Scientist: The target is an M48 family peptidase from Eubacteriales: MKSFIWKQYTVQITKKNVKNTNVRIKRDHPHVILMSIPYSAPYKAGLLALETPHIRHWLDNYERKLKQQPVPTDEEKFRKELEKEKMAPAYRDRLLELLPGMFRKWEPILGVCSNKVTIRKTKSQWGSCNTKNGNISISLWLGAYPEECIEYVVVHELTHLLERGHNVHFYGILDQVYPNWKACRERLKKE

The starting design is a 63-residue minibinder: QDLDELEALLGPEDREALARILAALPDDDDDDGDGPDSAVLSPRQMRRVLAAMRDYYREKARQ

In silico complex, binder last:
């Protein structure tokens, strides 16, 4: 791992056995960027990747949101987490009510069959699909969102049983079966 | 070209010049794996970054 100072950020770059370069903001540290890059790339290529259009646009959006909603204090974080835990049973009940119907609807439409569907307390992703065994995980916190957003995540994860990556074919399926998916994605990114 | 050699040759002024070149790369809006606080750069875009670094250094070496 190497660390760099870049603009207002501390950038921590780790080389991994990966194809994609991942960029994220360290939890509770709004000016620390964590990157994972392929072993084949030099560290300074990772730093320069922050200047590419997609990552730049993503950072501009992040900075705009940061100005509107500053990082809360430790006390505020604790209160917010306590409030979320109070809502967890209601969100679980709502997902348990909605999800079976959504999977029954979309599995035949997509021509796929999921194996095990679980609800997990995770904030790192809204859903996941293990394409090897067909297990799908849905974030408990998705229960706070409109039904259309919940349905989008279900369709997204089921589509991974047809296409592992987020390639032209993957998005082609979404465009065909769930054409409003971009609006749902944008709603989920705002949070 | 040796990627370690490229890393060793880049100074602060080289990074700024390369930043301008990289900002002009094709905007392949790839939201693959984008999350609430994360983003993904594709292998294709990383290859473009590496190519730009190599082309920049070849031109600098001719000076």
């Amino acid at each position: 791992m190497k660390s760099f100072i870049w603009k207002q950020y501390t950038v921590q770059i780790t080389k991994k056995n990966v194809k994609n370069t991942n960029v994220r903001i360290k939890r509770d540290h709004p000016h620390v960027i964590l990157m994972s890059i392929p072993y084949s790339a030099p560290y300074k290529a990772g730093l320069l990747a922050l200047e590419t259009p997609h990552i730049r646009h993503w950072l501009d959006n992040y900075e705009r949101k940061l100005k509107q909603q500053p990082v809360p204090t430790d006390e505020e974080k604790f209160r917010k987490e306590l409030e979320k835990e109070k809502m967890a049973p209601a969100y679980r009940d709502r997902l348990l009510e909605l999800l079976p119907g959504m999977f029954r609807k979309w599995e035949p439409i997509l021509g796929v069959c999921s194996n095990k569907v679980t609800i997990r307390k995770t904030k790192s992703q809204w859903g996941s699909c293990n394409t090897k065994n067909g297990n799908i995980s849905i974030s408990l916190w998705l229960g706070a969102y409109p039904e259309e957003c919940i349905e989008y995540v279900v369709v997204h994860e089921l589509t991974h049983l047809l296409e592992r990556g987020h390639n032209v074919h993957f998005y082609g399926i979404l465009d065909q079966v769930y054409p409003n998916w971009k609006a749902c994605r944008e709603r989920l990114k705002k949070e | 070209q040796d990627l370690d050699e490229l890393e060793a040759l880049l100074g602060p002024e080289d990074r700024e010049a390369l930043a301008r070149i990289l900002a002009a790369l094709p905007d392949d809006d790839d939201d693959d794996g984008d999350g609430p606080d994360s983003a993904v750069l594709s292998p294709r875009q990383m290859r473009r970054v590496l190519a730009a670094m190599r082309d920049y250094y070849r031109e600098k070496a001719r000076q």

How does it sit?

Colleague: All structures and binding effects here are computed, not measured. The binder's three helices gather around the target's Pro42 to Glu51. Its short strand pairs with the target's Thr21 and Val23, and its aspartate-rich loop reaches the target's His54, His166 and Arg185.

Scientist: What about arginine 15 to phenylalanine with leucine 50 to isoleucine? Arg15, in the second helix, touches target Leu47; Leu50, in the third, touches target Pro42.

Colleague: The modelled interaction gets stronger, and this becomes the parent sequence. Phe15 reaches the target's Trp6, Leu47 and Leu48, while Ile50 adds target Ala41. A ring plausibly suits that greasy patch better than a charge, though either edit could contribute.

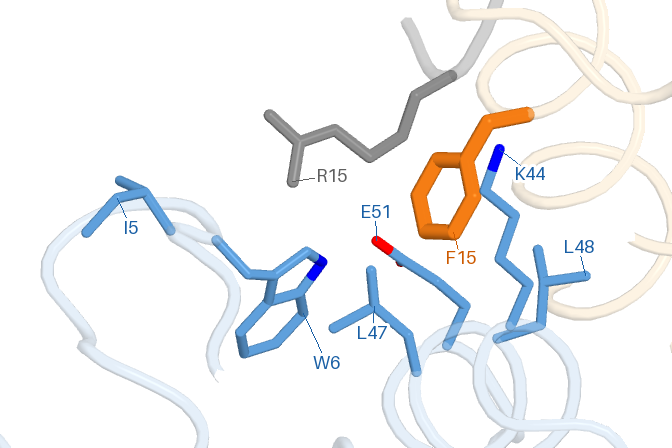
Arginine 15 to phenylalanine near target Trp6, Leu47 and Leu48, with the old side chain gray, the new orange and target residues blue. Only one of the repeated predictions is pictured each time, with dashes for its possible hydrogen bonds; the text counts only contacts that most of the models share.

Scientist: And leucine 22 to tyrosine with alanine 39 to leucine? Leu22 lies against target Leu48 and Glu51. Ala39, in the strand, pairs with target Val23 and touches Trp58.

Colleague: Predicted affinity decreases sharply. The binder shifts, Tyr22 moves to target Ala41 and Ala45, and Leu39 adds target His54 and Ile55. The first helix loses contacts, so the extra bulk may disturb the overall fit.

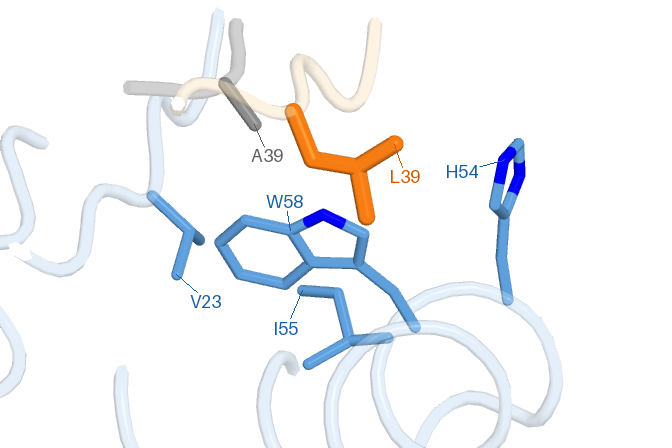
Alanine 39 to leucine beside target Val23, His54, Ile55 and Trp58.

Scientist: Take aspartate 32 to phenylalanine and leucine 41 to glutamine. Asp32 hydrogen-bonds to target His156 and His166 and forms a salt bridge with Arg185. Leu41 pairs with target Thr21 and touches Ile55.

Colleague: This variant comes out far behind in the prediction, with no reliable placement to inspect. Removing a paired charge could hurt, as could putting a polar amide against a hydrophobic surface.

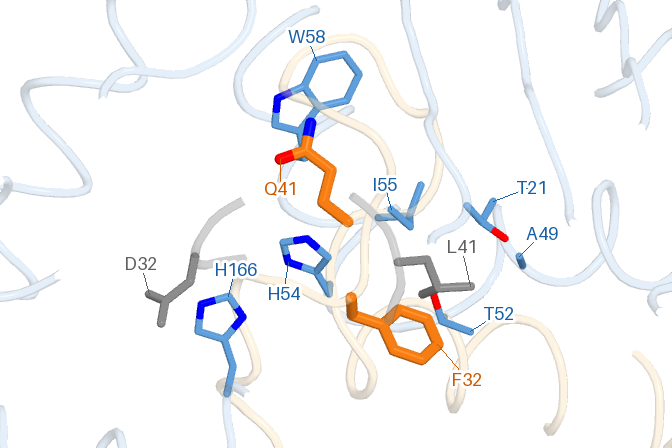
Aspartate 32 to phenylalanine and leucine 41 to glutamine, overlaid on the earlier pose near target Thr21, Ile55 and His166.

Scientist: How about phenylalanine 15 to tryptophan with serine 38 to aspartate? Phe15 covers the greasy patch, while Ser38 touches target Arg24 and bonds through its backbone to Trp58.

Colleague: The pair is expected to reduce affinity. Trp15 keeps the same partners, whereas Asp38 trades its own for a hydrogen bond to target Asn22. The larger ring may fit less well, or the strand's changed contacts may matter.

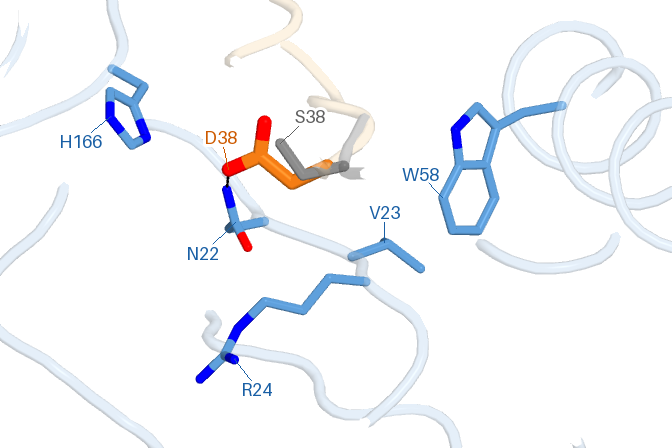
Serine 38 to aspartate near target Asn22, Arg24 and Trp58, with the old binder overlaid on the new pose.

Scientist: What of leucine 22 to phenylalanine and valine 40 to alanine? Leu22 meets target Leu48 and Glu51; Val40 touches target Asn20 and bonds through its backbone to His54.

Colleague: The modelled interaction gets much weaker. Phe22 keeps only target Leu48, and Ala40 only target Asn20. Both aromatics at 22 accompany large losses, suggesting limited room, but alanine also favors a strand less than valine does.

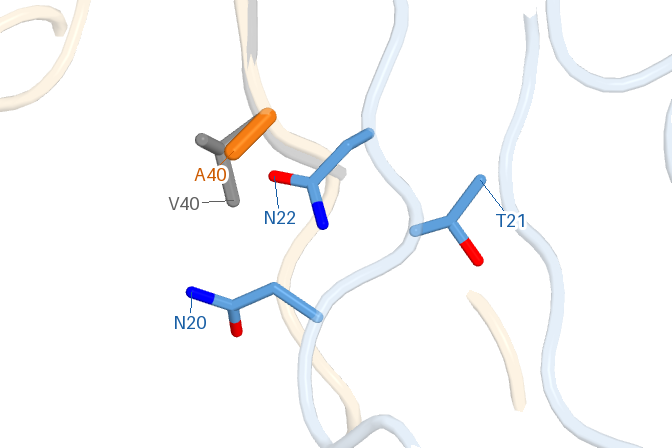
Valine 40 to alanine beside target Asn20, Thr21 and Asn22.

Scientist: Consider glycine 35 to glutamine with alanine 39 to tryptophan. Gly35, in the loop, grazes target Trp58 and Ser124, and Ala39 rests against that same tryptophan.

Colleague: The combination is predicted to be damaging. Gln35 gains a backbone bond to target Trp58 and Trp39 adds target His54 and Ile55, but binder Asp31 loses its salt bridge to target Arg185. Crowding or reduced loop flexibility could be responsible.

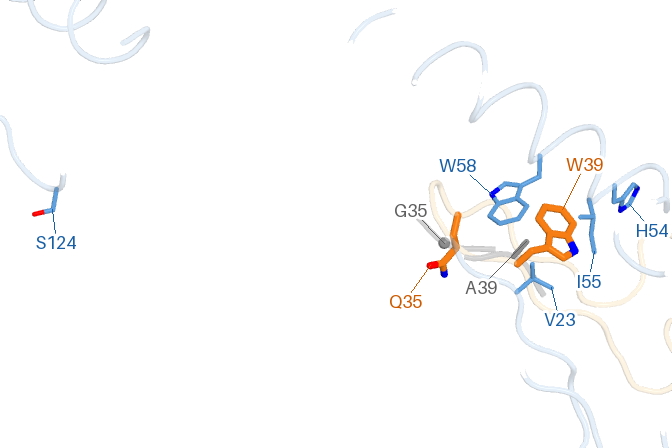
Alanine 39 to tryptophan and glycine 35 to glutamine around target His54, Ile55 and Trp58.

Scientist: And proline 36 to serine with methionine 53 to alanine? Pro36 touches target Glu191, while Met53, in the third helix, covers target Pro42, Ala45 and Leu48.

Colleague: Predicted affinity decreases. Ser36 makes a backbone bond to target Trp58, but Ala53 scarcely reaches target Leu48. Lost hydrophobic coverage is a likely cost, though the loop also loses a rigid proline.

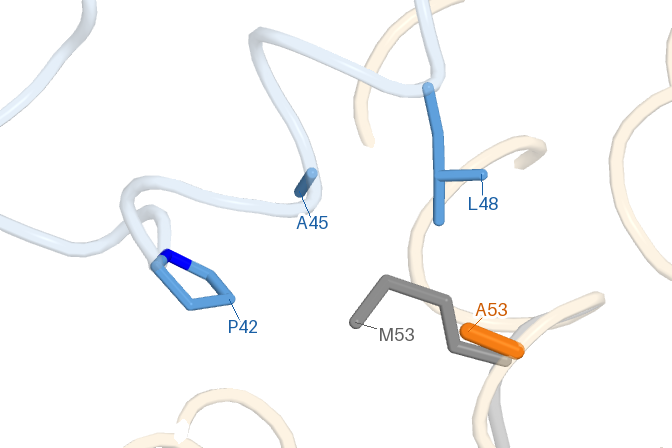
Methionine 53 to alanine near target Pro42, Ala45 and Leu48.

Scientist: What happens with aspartate 30 to proline and methionine 46 to leucine? Asp30 brushes target His54, His166 and Tyr171; Met46 contacts target Thr21, Ala41 and Ala45.

Colleague: They are predicted to be tolerated, without a gain, so the parent sequence stays. Pro30 just skims target His54, and Leu46 meets target Pro38 and Ala45. One hydrophobic side chain apparently substitutes for another.

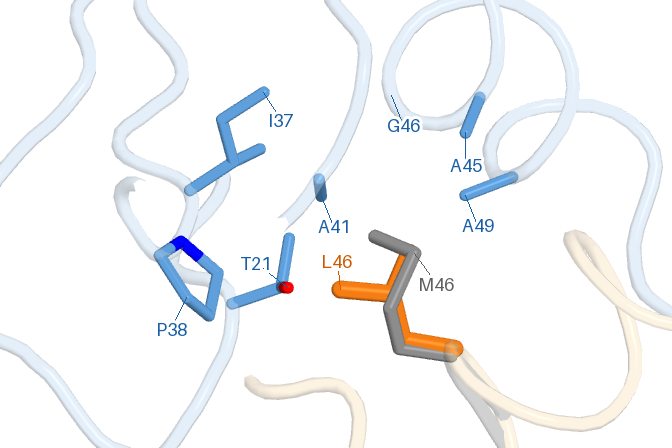
Methionine 46 to leucine among target Thr21, Pro38, Ala41 and Ala45.

Scientist: Take aspartate 31 to glutamate and aspartate 37 to histidine. Asp31 forms salt bridges with target Arg185 and Lys189, close to the like-charged Glu186. Asp37 pairs its backbone with target Ile25.

Colleague: Predicted affinity is about unchanged. Glu31 moves to target His54, perhaps shedding repulsion along with attraction. His37 leans on target Ile25 and keeps the backbone bond, which needs no particular side chain.

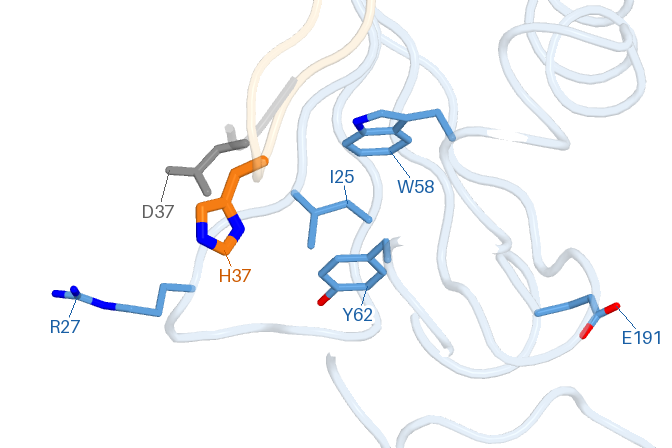
Aspartate 37 to histidine near target Ile25, Arg27 and Trp58.

Scientist: How do alanine 19 to proline and proline 43 to valine fare? These helical residues touch target Glu51 and Lys19, respectively.

Colleague: They come out behind in the prediction. Both contacts persist and Val43 adds a backbone bond to target Asn20, but binder Phe15 loses target Trp6. Proline lacks the amide hydrogen a helix needs, so it may distort the second helix.

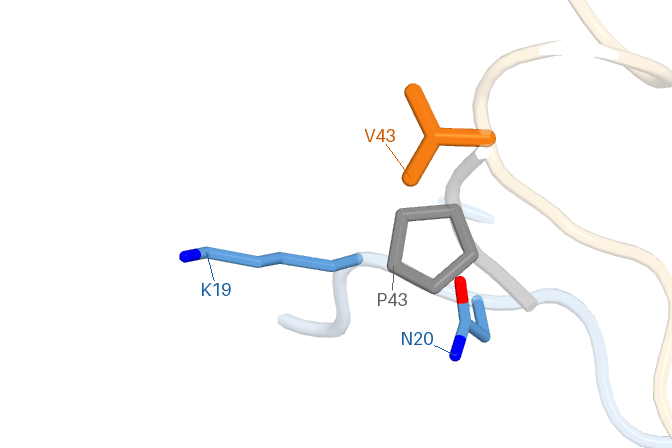
Proline 43 to valine beside target Lys19 and Asn20.

Scientist: What about leucine 10 to methionine with isoleucine 50 to tyrosine? Leu10, between the first two helices, bonds through its backbone to target Lys44. Ile50 touches target Ala41 and Pro42.

Colleague: These are expected to enhance affinity, and both enter the parent sequence. Met10 keeps the bond and also lies against target Lys44 and Leu48, while Tyr50 covers target Ala41 and Ala45. Together they probably bury more of that helix, whose small alanines leave room for a ring.

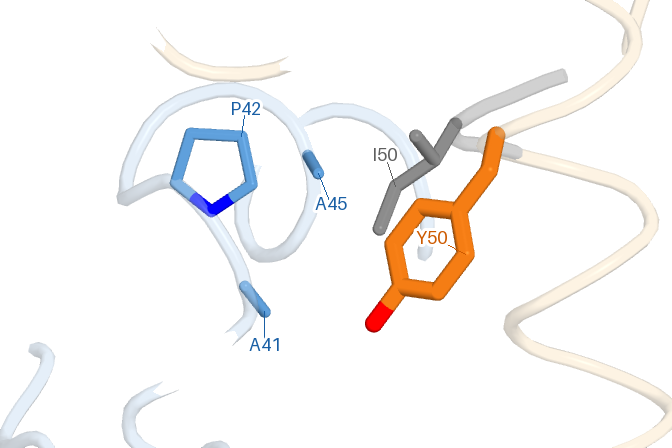
Isoleucine 50 to tyrosine beside target Ala41, Pro42 and Ala45.

Scientist: Suppose glycine 35 to threonine accompanies alanine 39 to tryptophan. Gly35 now skims target Trp58, Ser124 and Trp126, and Ala39 still meets target Val23 and Trp58.

Colleague: The modelled interaction gets weaker. Thr35 makes a backbone bond to target Trp58 and Trp39 adds target His54 and Ile55, but binder Asp34 and Ser38 lose hydrogen bonds. Every enlargement at 39 accompanies a loss, suggesting a tight space, although both tryptophan variants also sacrifice the glycine.

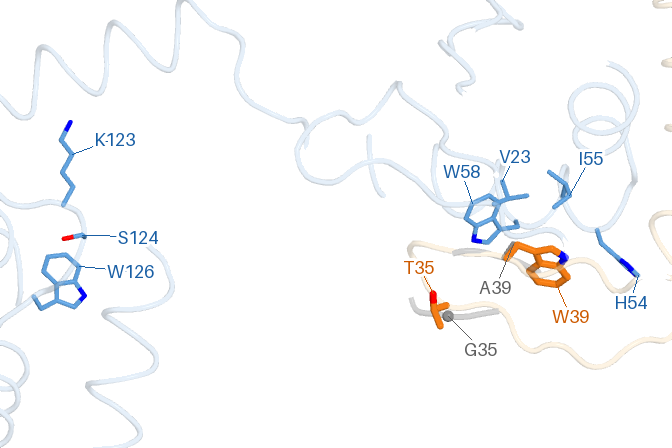
Alanine 39 to tryptophan and glycine 35 to threonine near target Ile55, Trp58 and Ser124.

Scientist: And leucine 18 to isoleucine with serine 38 to glutamate? Leu18 touches target Leu48. Ser38 touches target Arg24 and hydrogen-bonds to Trp58 and Ser124.

Colleague: The prediction puts this about level with the parent sequence, which stays. Ile18 keeps target Leu48, as suits a similar hydrophobe. Glu38 bonds to target Asn22 instead, perhaps offsetting its lost contacts.

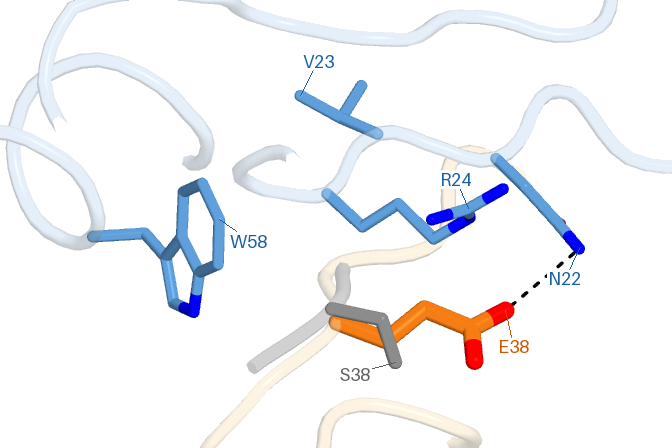
Serine 38 to glutamate near target Asn22, Arg24 and Trp58, with the old binder overlaid on the new pose.

Scientist: What if aspartate 29 to proline joins serine 38 to glutamate? Ser38 starts with those same partners, and Asp29 forms salt bridges with target Lys182 and Arg185.

Colleague: Predicted affinity hardly moves. Pro29 makes no lasting contact, while Glu38 bonds to target Asn22 and touches Ser124. Those salt bridges may contribute little because water competes for exposed charges.

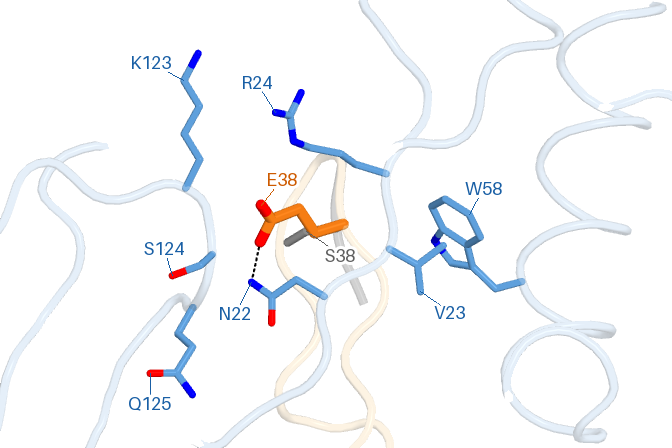
Serine 38 to glutamate among target Asn22, Arg24 and Ser124.

Scientist: And aspartate 2 to serine with serine 38 to glutamate? Asp2 has no persistent partner, and Ser38 again starts beside target Arg24, Trp58 and Ser124.

Colleague: This is predicted to be tolerated, with nothing carried forward. Ser2 stays free and Glu38 again finds target Asn22. Glutamate thus looks neutral here, which leaves the earlier loss attributable to either the shorter aspartate or Trp15.

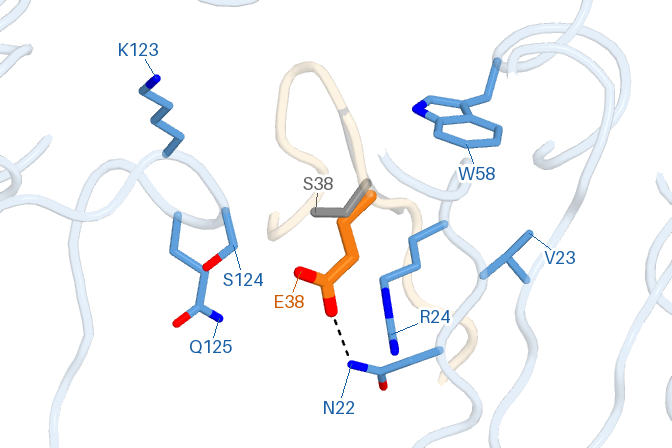
Serine 38 to glutamate near target Asn22, Trp58 and Ser124.

Scientist: Consider leucine 41 to tyrosine and arginine 44 to methionine. Leu41 sits against target Thr21 and Ile55, while Arg44 only brushes target His166.

Colleague: They are expected to reduce affinity greatly. Met44 has no regular partner. Tyr41 adds target His54 and hydrogen bonds to target Ala49 and Thr52, yet binder Phe15, Leu22 and Asp37 lose contacts. The ring may wedge the surfaces apart; like glutamine, it also brings polarity into a hydrophobic site.

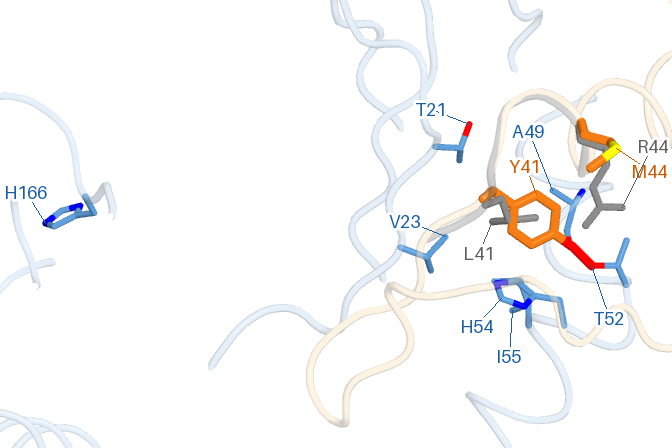
Leucine 41 to tyrosine and arginine 44 to methionine near target Thr21, Thr52, Ile55 and His166.

Scientist: How about leucine 18 to isoleucine with aspartate 31 to proline? Leu18 contacts target Leu48, and Asp31 now lies against target Arg185.

Colleague: The modelled interaction stays about as strong, and the parent sequence stands. Ile18 retains its partner, while Pro31 loses touch with the target. That loop contact seems dispensable.

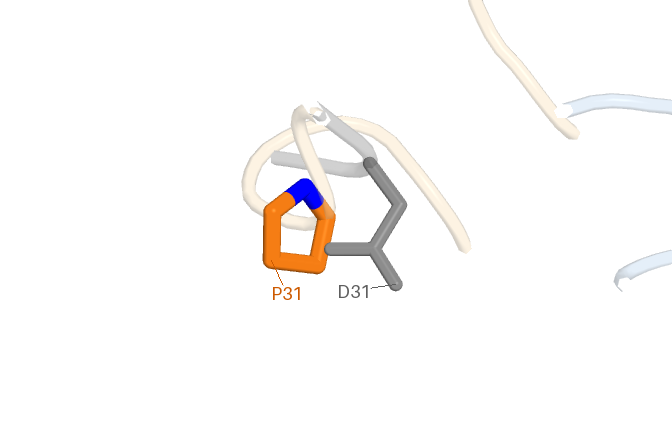
Aspartate 31 to proline, with the old binder overlaid on the new pose and no target residue near enough to draw.

Scientist: What of alanine 19 to histidine with valine 49 to phenylalanine? Ala19 faces target Glu51, and Val49 touches target Ala45 and Ala49.

Colleague: The pair is predicted to be severely damaging. The binder cannot be placed dependably, so contacts offer no explanation. Either ring might overfill a closely fitted site.

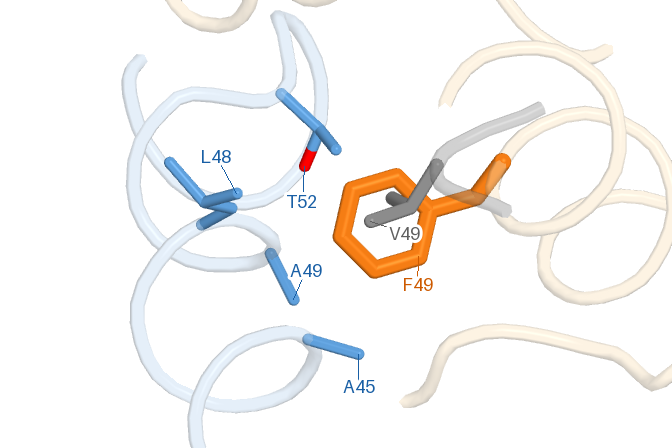
Valine 49 to phenylalanine near target Ala45, Leu48, Ala49 and Thr52.

Scientist: Which design is best overall?

Colleague: The one carrying leucine 10 to methionine, arginine 15 to phenylalanine and leucine 50 to tyrosine, reached by way of isoleucine. It comes out far ahead of the start in the prediction, with a confidently modelled interface: QDLDELEALMGPEDFEALARILAALPDDDDDDGDGPDSAVLSPRQMRRVYAAMRDYYREKARQ

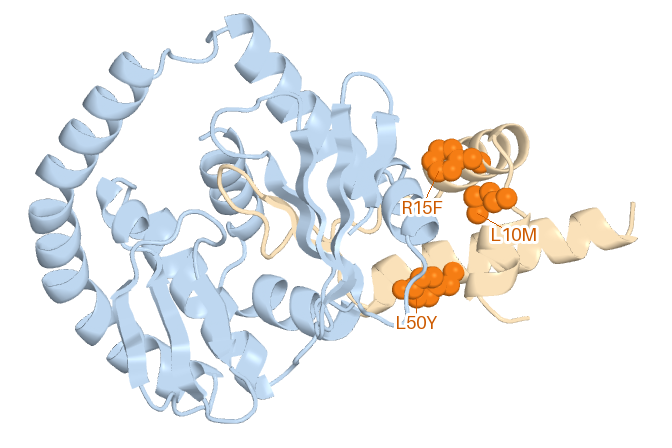
The final complex, with the target pale blue, the binder pale orange and side chains differing from the start as orange spheres.

Scientist: So what does this target want from a binder?

Colleague: The predictions favor hydrophobic coverage of the target's Ala41 to Ala49 and neighboring Trp6. On the binder, that means methionine at 10 and 53, phenylalanine at 15, tyrosine at 50, leucine or isoleucine at 18, and methionine or leucine at 46. They also favor a strand paired with target Thr21 and Val23, keeping small Ala39, Val40 and nonpolar Leu41. Binder position 38 accepts serine or glutamate, and the aspartates at 29 to 31 appear individually replaceable, while Asp32 is safer kept.

The predictions argue against aromatics at binder positions 22 and 49, bulk at 39, polar groups at 41, proline or histidine at 19, replacing Gly35 and trimming Met53. Because the edits come in pairs, these preferences remain inferences. Added contacts often accompany a weaker modelled interaction, so a larger side chain is favored only where the rest of the interface can stay seated.